# Fitting a helical minibinder to a Colwelliaceae serine aminopeptidase S33 domain-containing protein

The chemical problem at this site was to cover greasy helical surface while accommodating the polar and charged groups scattered through it. The target, a serine aminopeptidase S33 domain-containing protein from Colwelliaceae, presented an N-terminal stretch rich in methionine, leucine and lysine, and a separate helical stretch mixing hydrocarbon side chains with hydroxyls and carboxylates. The binder had 85 residues and met it with two helices. All structures and binding changes here were computed rather than measured.

Target sequence: MIVKSMQQKVMKILVNCKVKYLSYLCILSVYSIAMSVSAQSSVLANNAKGQQAAKQENIDPALQYQVQFNARPDHDFLLSADYRFFPNKASSKHMPGVIVLHDCHSNRKKYKSLSTSIAQQGLHTLSLDFRGYGSSVAQGYSELEVKKNATDIISFQTEIAVLMSYWSEDLLAAYNFLRKKVDKTQGISIVASGCAGAYAVMLAEQVHLNSMVLLTPDMSYADKERYKNLVDIPSYFISSAQHAMSYVTAQELFAWSGARYSKLQIYKGDKLNYQIIRANKYLVNDISLWLTFTLR

Starting binder: MSKKKEKLERLEKFLKVVFDLADDYLMQEYQKFLKKLSAASKSGGGSSSKKKIKKLAKQFKKKIDKYLDKLEKHVIKRMEKMEKE

Folding the sequences together gives this model.
Amino acid sequence: MIVKSMQQKVMKILVNCKVKYLSYLCILSVYSIAMSVSAQSSVLANNAKGQQAAKQENIDPALQYQVQFNARPDHDFLLSADYRFFPNKASSKHMPGVIVLHDCHSNRKKYKSLSTSIAQQGLHTLSLDFRGYGSSVAQGYSELEVKKNATDIISFQTEIAVLMSYWSEDLLAAYNFLRKKVDKTQGISIVASGCAGAYAVMLAEQVHLNSMVLLTPDMSYADKERYKNLVDIPSYFISSAQHAMSYVTAQELFAWSGARYSKLQIYKGDKLNYQIIRANKYLVNDISLWLTFTLR
Amino acid sequence: MSKKKEKLERLEKFLKVVFDLADDYLMQEYQKFLKKLSAASKSGGGSSSKKKIKKLAKQFKKKIDKYLDKLEKHVIKRMEKMEKE
Repeated sequence: MIVKSMQQKVMKILVNCKVKYLSYLCILSVYSIAMSVSAQSSVLANNAKGQQAAKQENIDPALQYQVQFNARPDHDFLLSADYRFFPNKASSKHMPGVIVLHDCHSNRKKYKSLSTSIAQQGLHTLSLDFRGYGSSVAQGYSELEVKKNATDIISFQTEIAVLMSYWSEDLLAAYNFLRKKVDKTQGISIVASGCAGAYAVMLAEQVHLNSMVLLTPDMSYADKERYKNLVDIPSYFISSAQHAMSYVTAQELFAWSGARYSKLQIYKGDKLNYQIIRANKYLVNDISLWLTFTLR
Repeated sequence: MSKKKEKLERLEKFLKVVFDLADDYLMQEYQKFLKKLSAASKSGGGSSSKKKIKKLAKQFKKKIDKYLDKLEKHVIKRMEKMEKE
């Protein structure tokens, strides 16, 4: 009964959208339509600050763990990630953190070399599988199920967008997990590939980030407008010259960035996401060193 | 959380996504239409320009109607599935 009442409301709204659009076309005037930006009330839990493991005289070879955590405290969905921390003999007590986000067409495994290189700088590194991807799957929350069940491109895009509508809270949960590993006096930065750039920007509106790496960003107009409120965050934009959408996006964001040490790096070719890393052997190191520098 | 409350929350999230996708699609296609309109107005004058503008408007309307019709069908199908749960 509640579902039938809401079905009727949805039908009325869809009809109104068609009528509104026809009226707009007939008037044929240049008006800015204010996109409603929903103010998300973000509930930041008062998390206890985690202390790092005590320093060791002997360097442990590597700390690499698959970890799981709930998307929300009252939610049953488990997110999967890899945590990496390679303590060194300098100081392991107060090391910063980095979150690594996969693109819309992959999972955390494609970013293992990048995540490992970042962790080898002595940084607490968390690489997340977003809901529906990699190991962060369950019945009703799977990109593979959406693909199997889709009857056309619009139903596929709609159900993928429903799945991705959880990604903002998933990322906040990943941040809260890593925040417990990182001393409160130390910063957290983010690396976001492709479509994940939008979610890095949304996180930066909710929590403090020391810096951002946007790898071949794929961002809507609304996402780019949201970035304009964050131009003081040091940002490293990476793109391919022969991929027009990513190239234009990276240039626009860099032109708006006012932060000290923001950087634009353009590679020859059309490679995107994890493939631009594979195609350019120094890029992983460049990202890792830039993150280490901006986290100081 | 009760099953009824979870079902309602999922429905509300779905409907918000549907409206956001429709708005994004409409805005993208409108911006493409404006670019084509500007090009048509520069390249020609008189009755030739008017005919091209009318054709562009018809193409824009058809594309929007097709998208909204397919989206509406999917919304109905999804809601029917949720009723059976």

## M27F

Binder M27, in the first helix, had no stable contact with the target. The predicted binding call for M27F was no change. The phenylalanine found no partner either, which probably left its ring with nothing to contribute. The starting sequence remained the working design.

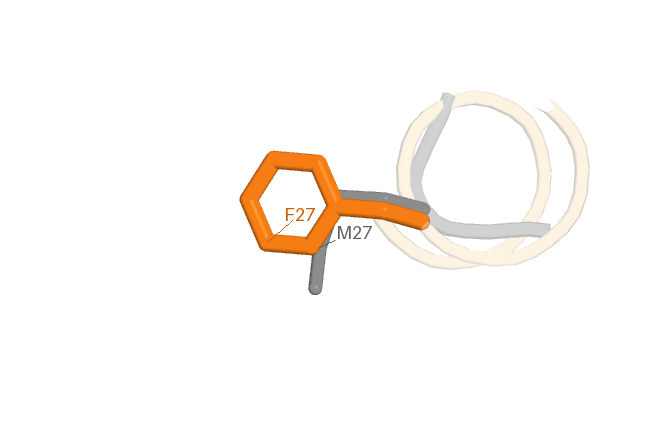
M27F with the old binder overlaid on the new pose, the old side chain gray and the new one orange; target residues, blue in close-ups, are too distant to appear. Dashes in these pictures mark polar contacts in a single prediction; the discussion ignores those that don't recur across predictions.

## F19K

Binder F19, also in the first helix, rested against target I13. Applied to the working design, F19K favored binding in the model and was carried forward.

The lysine still lay against target I13. Elsewhere, binder F14 reached target T158, and binder K13 formed a salt bridge with target E169, although binder E9 also approached that like charge. Lysine's methylenes may have covered the isoleucine adequately while its charged tip suited water better than a ring did, but the contacts did not settle the cause.

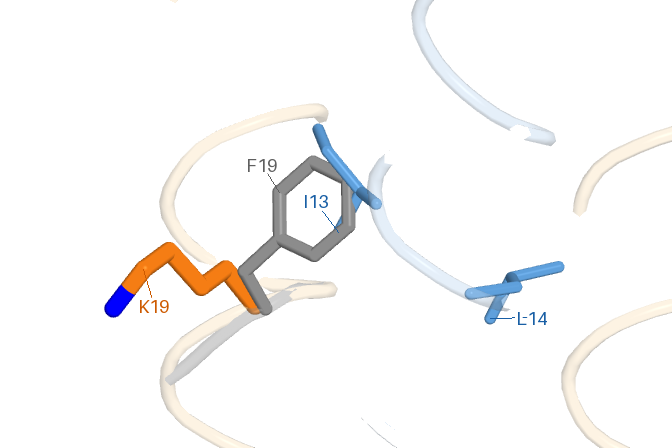
F19K beside target I13 and L14.

## L21I/A57G

Binder L21 touched target T158 and A161, while A57, in the binder's second helix, had no regular partner. Predicted affinity for the L21I/A57G mutant stayed about the same, and neither swap was kept.

The isoleucine held target T158 but lost A161, and the glycine only grazed target L25 and L28. Binder K13's salt bridge and F14's contact with target T158 also disappeared, suggesting that neither was essential.

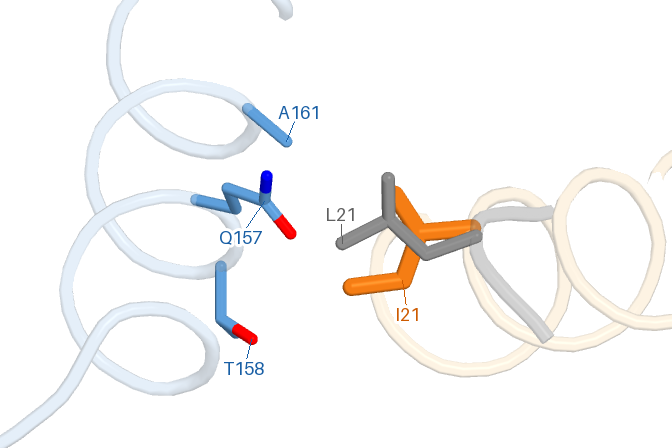
L21I with target Q157, T158 and A161.

## L8E/V75I

Binder L8, early in the first helix, brushed target M6, and V75 in the second helix sat against target V10. Together, L8E/V75I disfavored modelled binding to the target, so the pair was dropped.

Neither new side chain held a contact, and the binder shifted position. A carboxylate may have been unwelcome beside methionine, or isoleucine too bulky for the valine's space. Because the swaps came together, neither could be blamed alone.

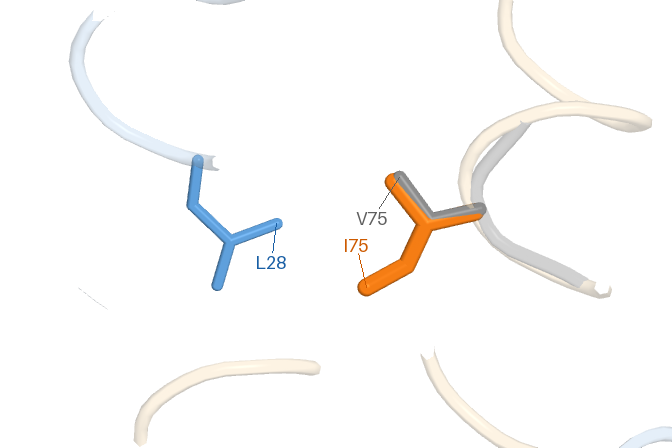
V75I near target L28, with the old binder overlaid on the new pose.

## Q31Y/V75W

Binder Q31, in the first helix, made glancing contact with target Y221, while binder V75 met target V10. The Q31Y/V75W change hurt predicted binding and was discarded.

Neither aromatic residue found a lasting partner, and binder M79 lost target Q7. Both mutants that enlarged position 75 had now lost the contact with target V10 and fared worse. That hinted at limited room, although each carried another swap.

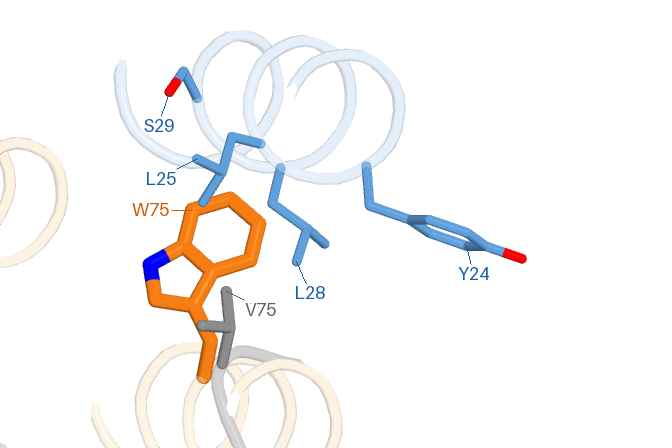
V75W with target Y24, L25, L28 and S29, the old binder overlaid on the new pose.

## R78M

Binder R78, late in the second helix, lay against target E159 and formed a salt bridge with it. The computed binding call for R78M was no change, and arginine stayed.

Methionine only skimmed the glutamate. An exposed ion pair often gains little over having both charges hydrated, which could explain why removing this one cost so little.

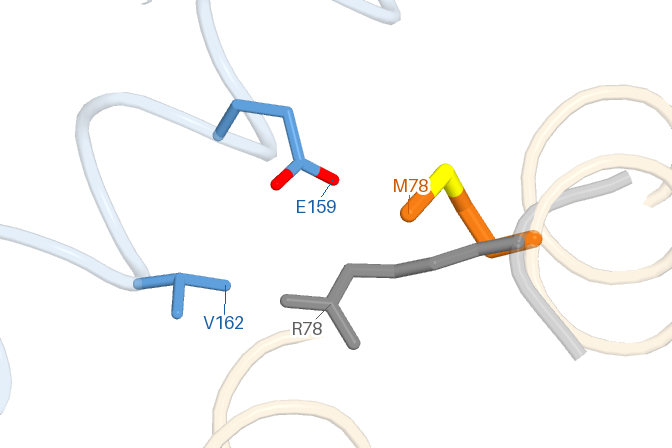
R78M beside target E159 and V162.

## S41L/L71Q

Binder S41, late in the first helix, had no consistent target contact, and L71 in the second leaned on target I154. Applied to the working design, S41L/L71Q was predicted to be binding-neutral and was not adopted.

The new leucine remained unengaged. The glutamine kept target I154 and added a hydrogen bond to target T158, while the pose moved and contacts elsewhere fell away, including binder A22 with target C17. The new bond may simply have offset those losses.

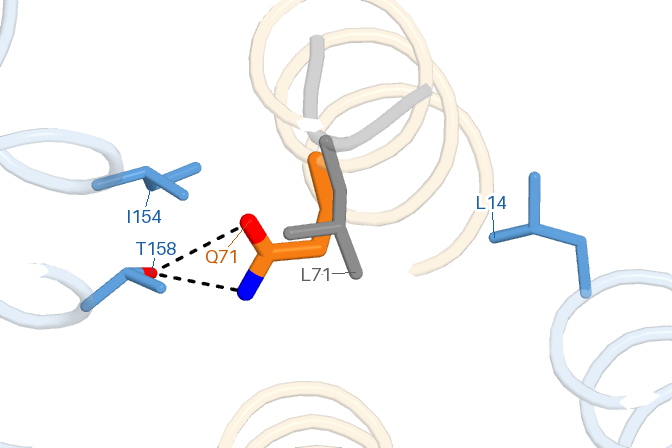
L71Q among target L14, I154 and T158.

## K13Y/D65Y

Binder K13, in the first helix, touched target S165 and Y166, hydrogen-bonded to the S165 backbone and formed a salt bridge with target E169. Binder D65, in the second helix, just reached target Y21. Predicted affinity for the K13Y/D65Y mutant went up sharply, and both swaps joined F19K in the working design.

Binder Y13 settled against target S165 and S168, hydrogen-bonding to S168, while binder Y65 covered target K18 and L22. The pose shifted, bringing binder R10 onto target S165 and Y166 and binder L11 onto target I2. Binder E9 lost its salt bridge with target R72 but escaped the like charge of target E169.

Tyrosine offers a broad ring and a hydroxyl, a plausible match for a serine-lined surface. This mutant alone could not show which tyrosine mattered.

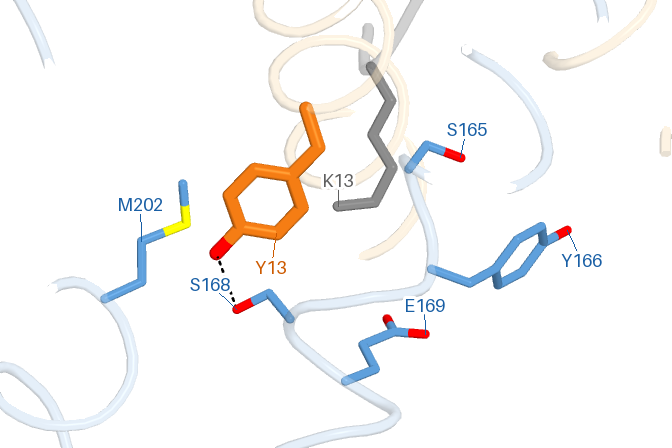
K13Y with target S165, Y166, S168, E169 and M202.

## Y65N

Binder Y65 lay across target K18 and L22. In the model, Y65N had a neutral influence on binding to the target, and tyrosine was retained.

Asparagine traded that packing for a hydrogen bond to target K18. A ring therefore seemed unnecessary here, at least when a small polar group could engage the lysine instead.

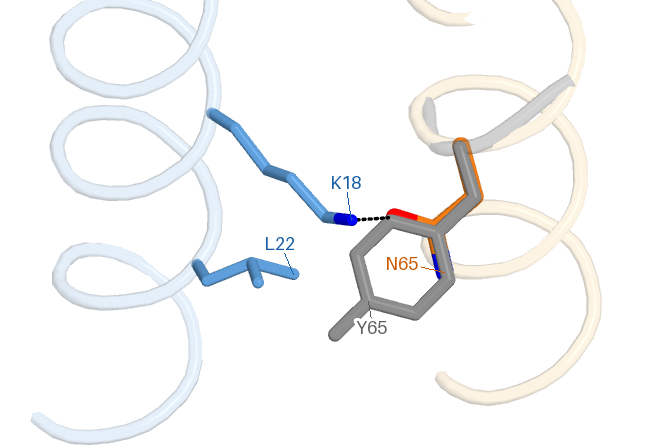
Y65N beside target K18 and L22.

## F60Y

Binder F60, in the second helix, pressed against target L25. The F60Y change was neutral for predicted binding and was left out.

Tyrosine preserved that contact and hydrogen-bonded to the backbone of target Y21. Meanwhile, binder M27 lost its backbone hydrogen bond to the same residue, and binder Y30 lost target Y21 and L28. The hydroxyl apparently redistributed contacts without a net benefit.

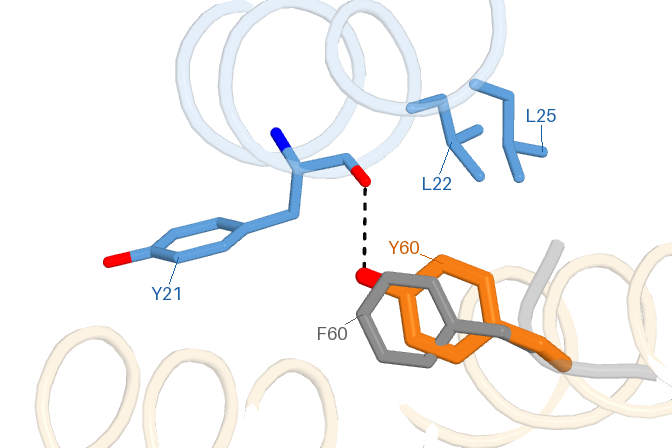
F60Y with target Y21, L22 and L25.

## Y13K

Binder Y13 contacted target S165 and S168, with a hydrogen bond to the latter. The predicted binding call for Y13K was a large loss, so tyrosine stayed.

Lysine recovered its earlier contacts, including the salt bridge to target E169. The pose moved, binder R10 and L11 lost their recently gained partners, and binder E9 again approached target E169. With binder Y65 still present, this reversal isolated position 13. Its tyrosine probably drove the earlier gain, through both local fit and the placement it allowed the rest of the helix.

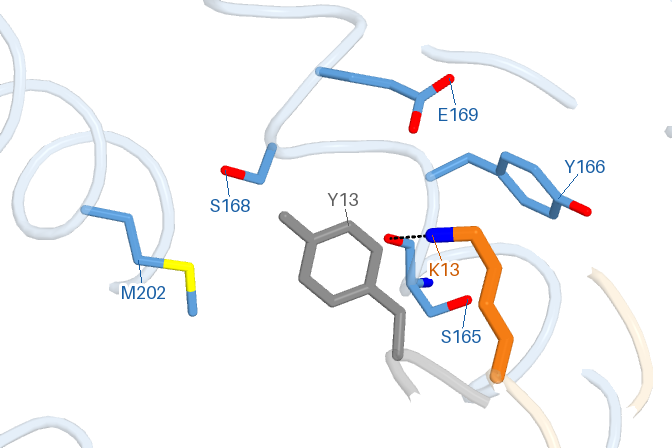
Y13K with target S165, Y166, S168, E169 and M202.

## L21I/D24K

Binder L21 now touched target Q157 and I160, with a backbone hydrogen bond to Q157. Binder D24, a turn along, had no persistent partner. Predicted affinity for the L21I/D24K mutant stayed about the same, leaving the working design unchanged.

Isoleucine kept both neighbors and added target A161 but lost the hydrogen bond, while lysine formed a salt bridge with target D218. The effects may have been small, or may have cancelled.

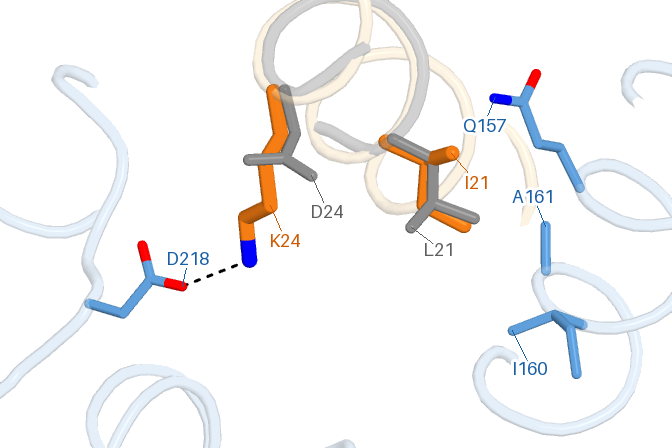
L21I/D24K with target Q157, I160, A161 and D218.

## S41R/A57G

Binder S41 still lacked a partner, and binder A57 lightly brushed target L25. Applied to the working design, S41R/A57G was binding-neutral in the model and was set aside.

Arginine only just reached target S32, and glycine stayed in marginal contact with target L25. Both positions were probably too peripheral to matter much.

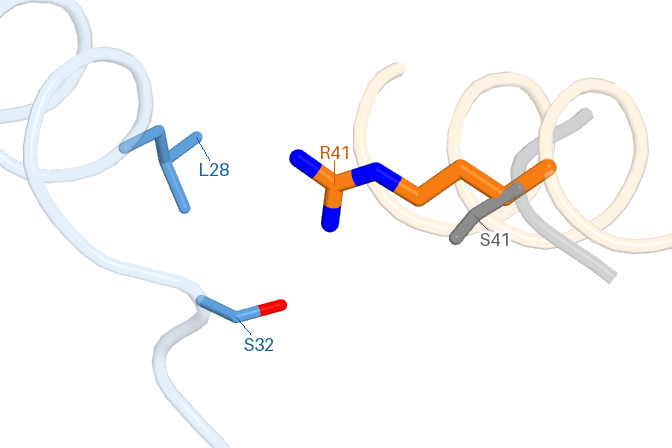
S41R near target L28 and S32.

## Y30F

Binder Y30, in the first helix, nestled among target Y21, Y24 and L28. Y30F had a neutral influence on computed binding and was not carried forward.

Phenylalanine kept the same neighbors, suggesting that the ring supplied the packing and the hydroxyl was dispensable.

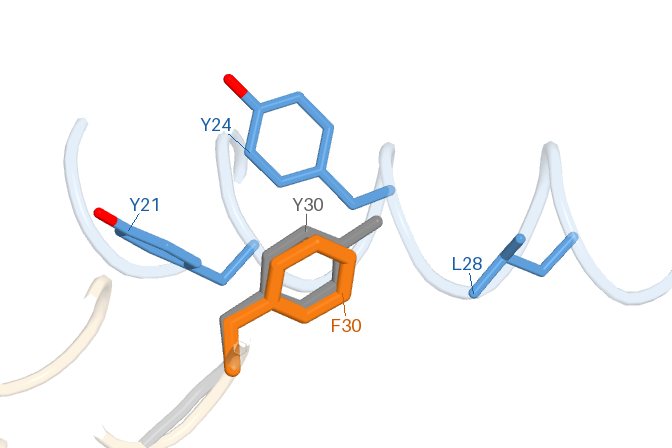
Y30F among target Y21, Y24 and L28.

## L68E

Binder L68, in the second helix, lay against target C17 and K18. The L68E change was neutral for predicted binding, and leucine remained.

Glutamate contacted target L14 and K18 and formed a salt bridge with the lysine. Because lysine has a hydrocarbon stem and a charged tip, it could plausibly partner either a greasy residue or an acid.

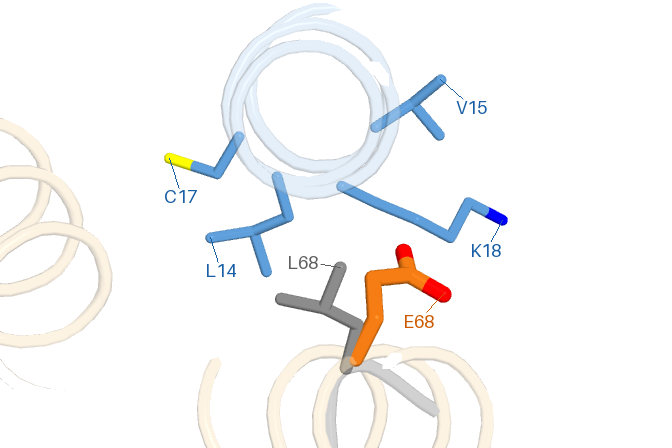
L68E with target L14, V15, C17 and K18.

## What the target wants from a binder

The best design carried K13Y/F19K/D65Y. It was predicted to bind far better than the start, with a confidently modelled interface.

Final binder: MSKKKEKLERLEYFLKVVKDLADDYLMQEYQKFLKKLSAASKSGGGSSSKKKIKKLAKQFKKKIYKYLDKLEKHVIKRMEKMEKE

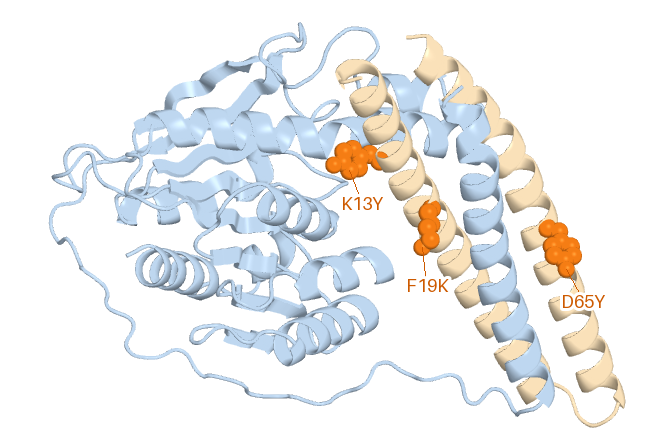
The final complex, with the target pale blue, the binder pale orange and the side chains changed from the start as orange spheres.

The predictions most clearly favored tyrosine over lysine at binder position 13, facing target S165 and S168, and also preferred lysine to phenylalanine at 19, beside target I13. Around these, binder L11, L15, V75 and M79 covered the target's early N-terminal stretch, binder F14, V17 and L21 met target residues from Q157 to M164, and binder Y30, F33 and F60 covered the patch from target Y21 to L28. Several of these hydrophobic positions were never varied, so their importance was inferred from contacts alone.

The model accepted phenylalanine or tyrosine at binder positions 30 and 60, tyrosine or asparagine at 65, leucine or glutamate at 68, and arginine or methionine at 78. An added salt bridge or hydrogen bond was no guarantee of improvement. Overall, the predictions favored keeping the hydrophobic face, avoiding lysine at 13 and, more tentatively, avoiding anything larger than valine at 75, with the accompanying L8E and Q31Y swaps also under suspicion.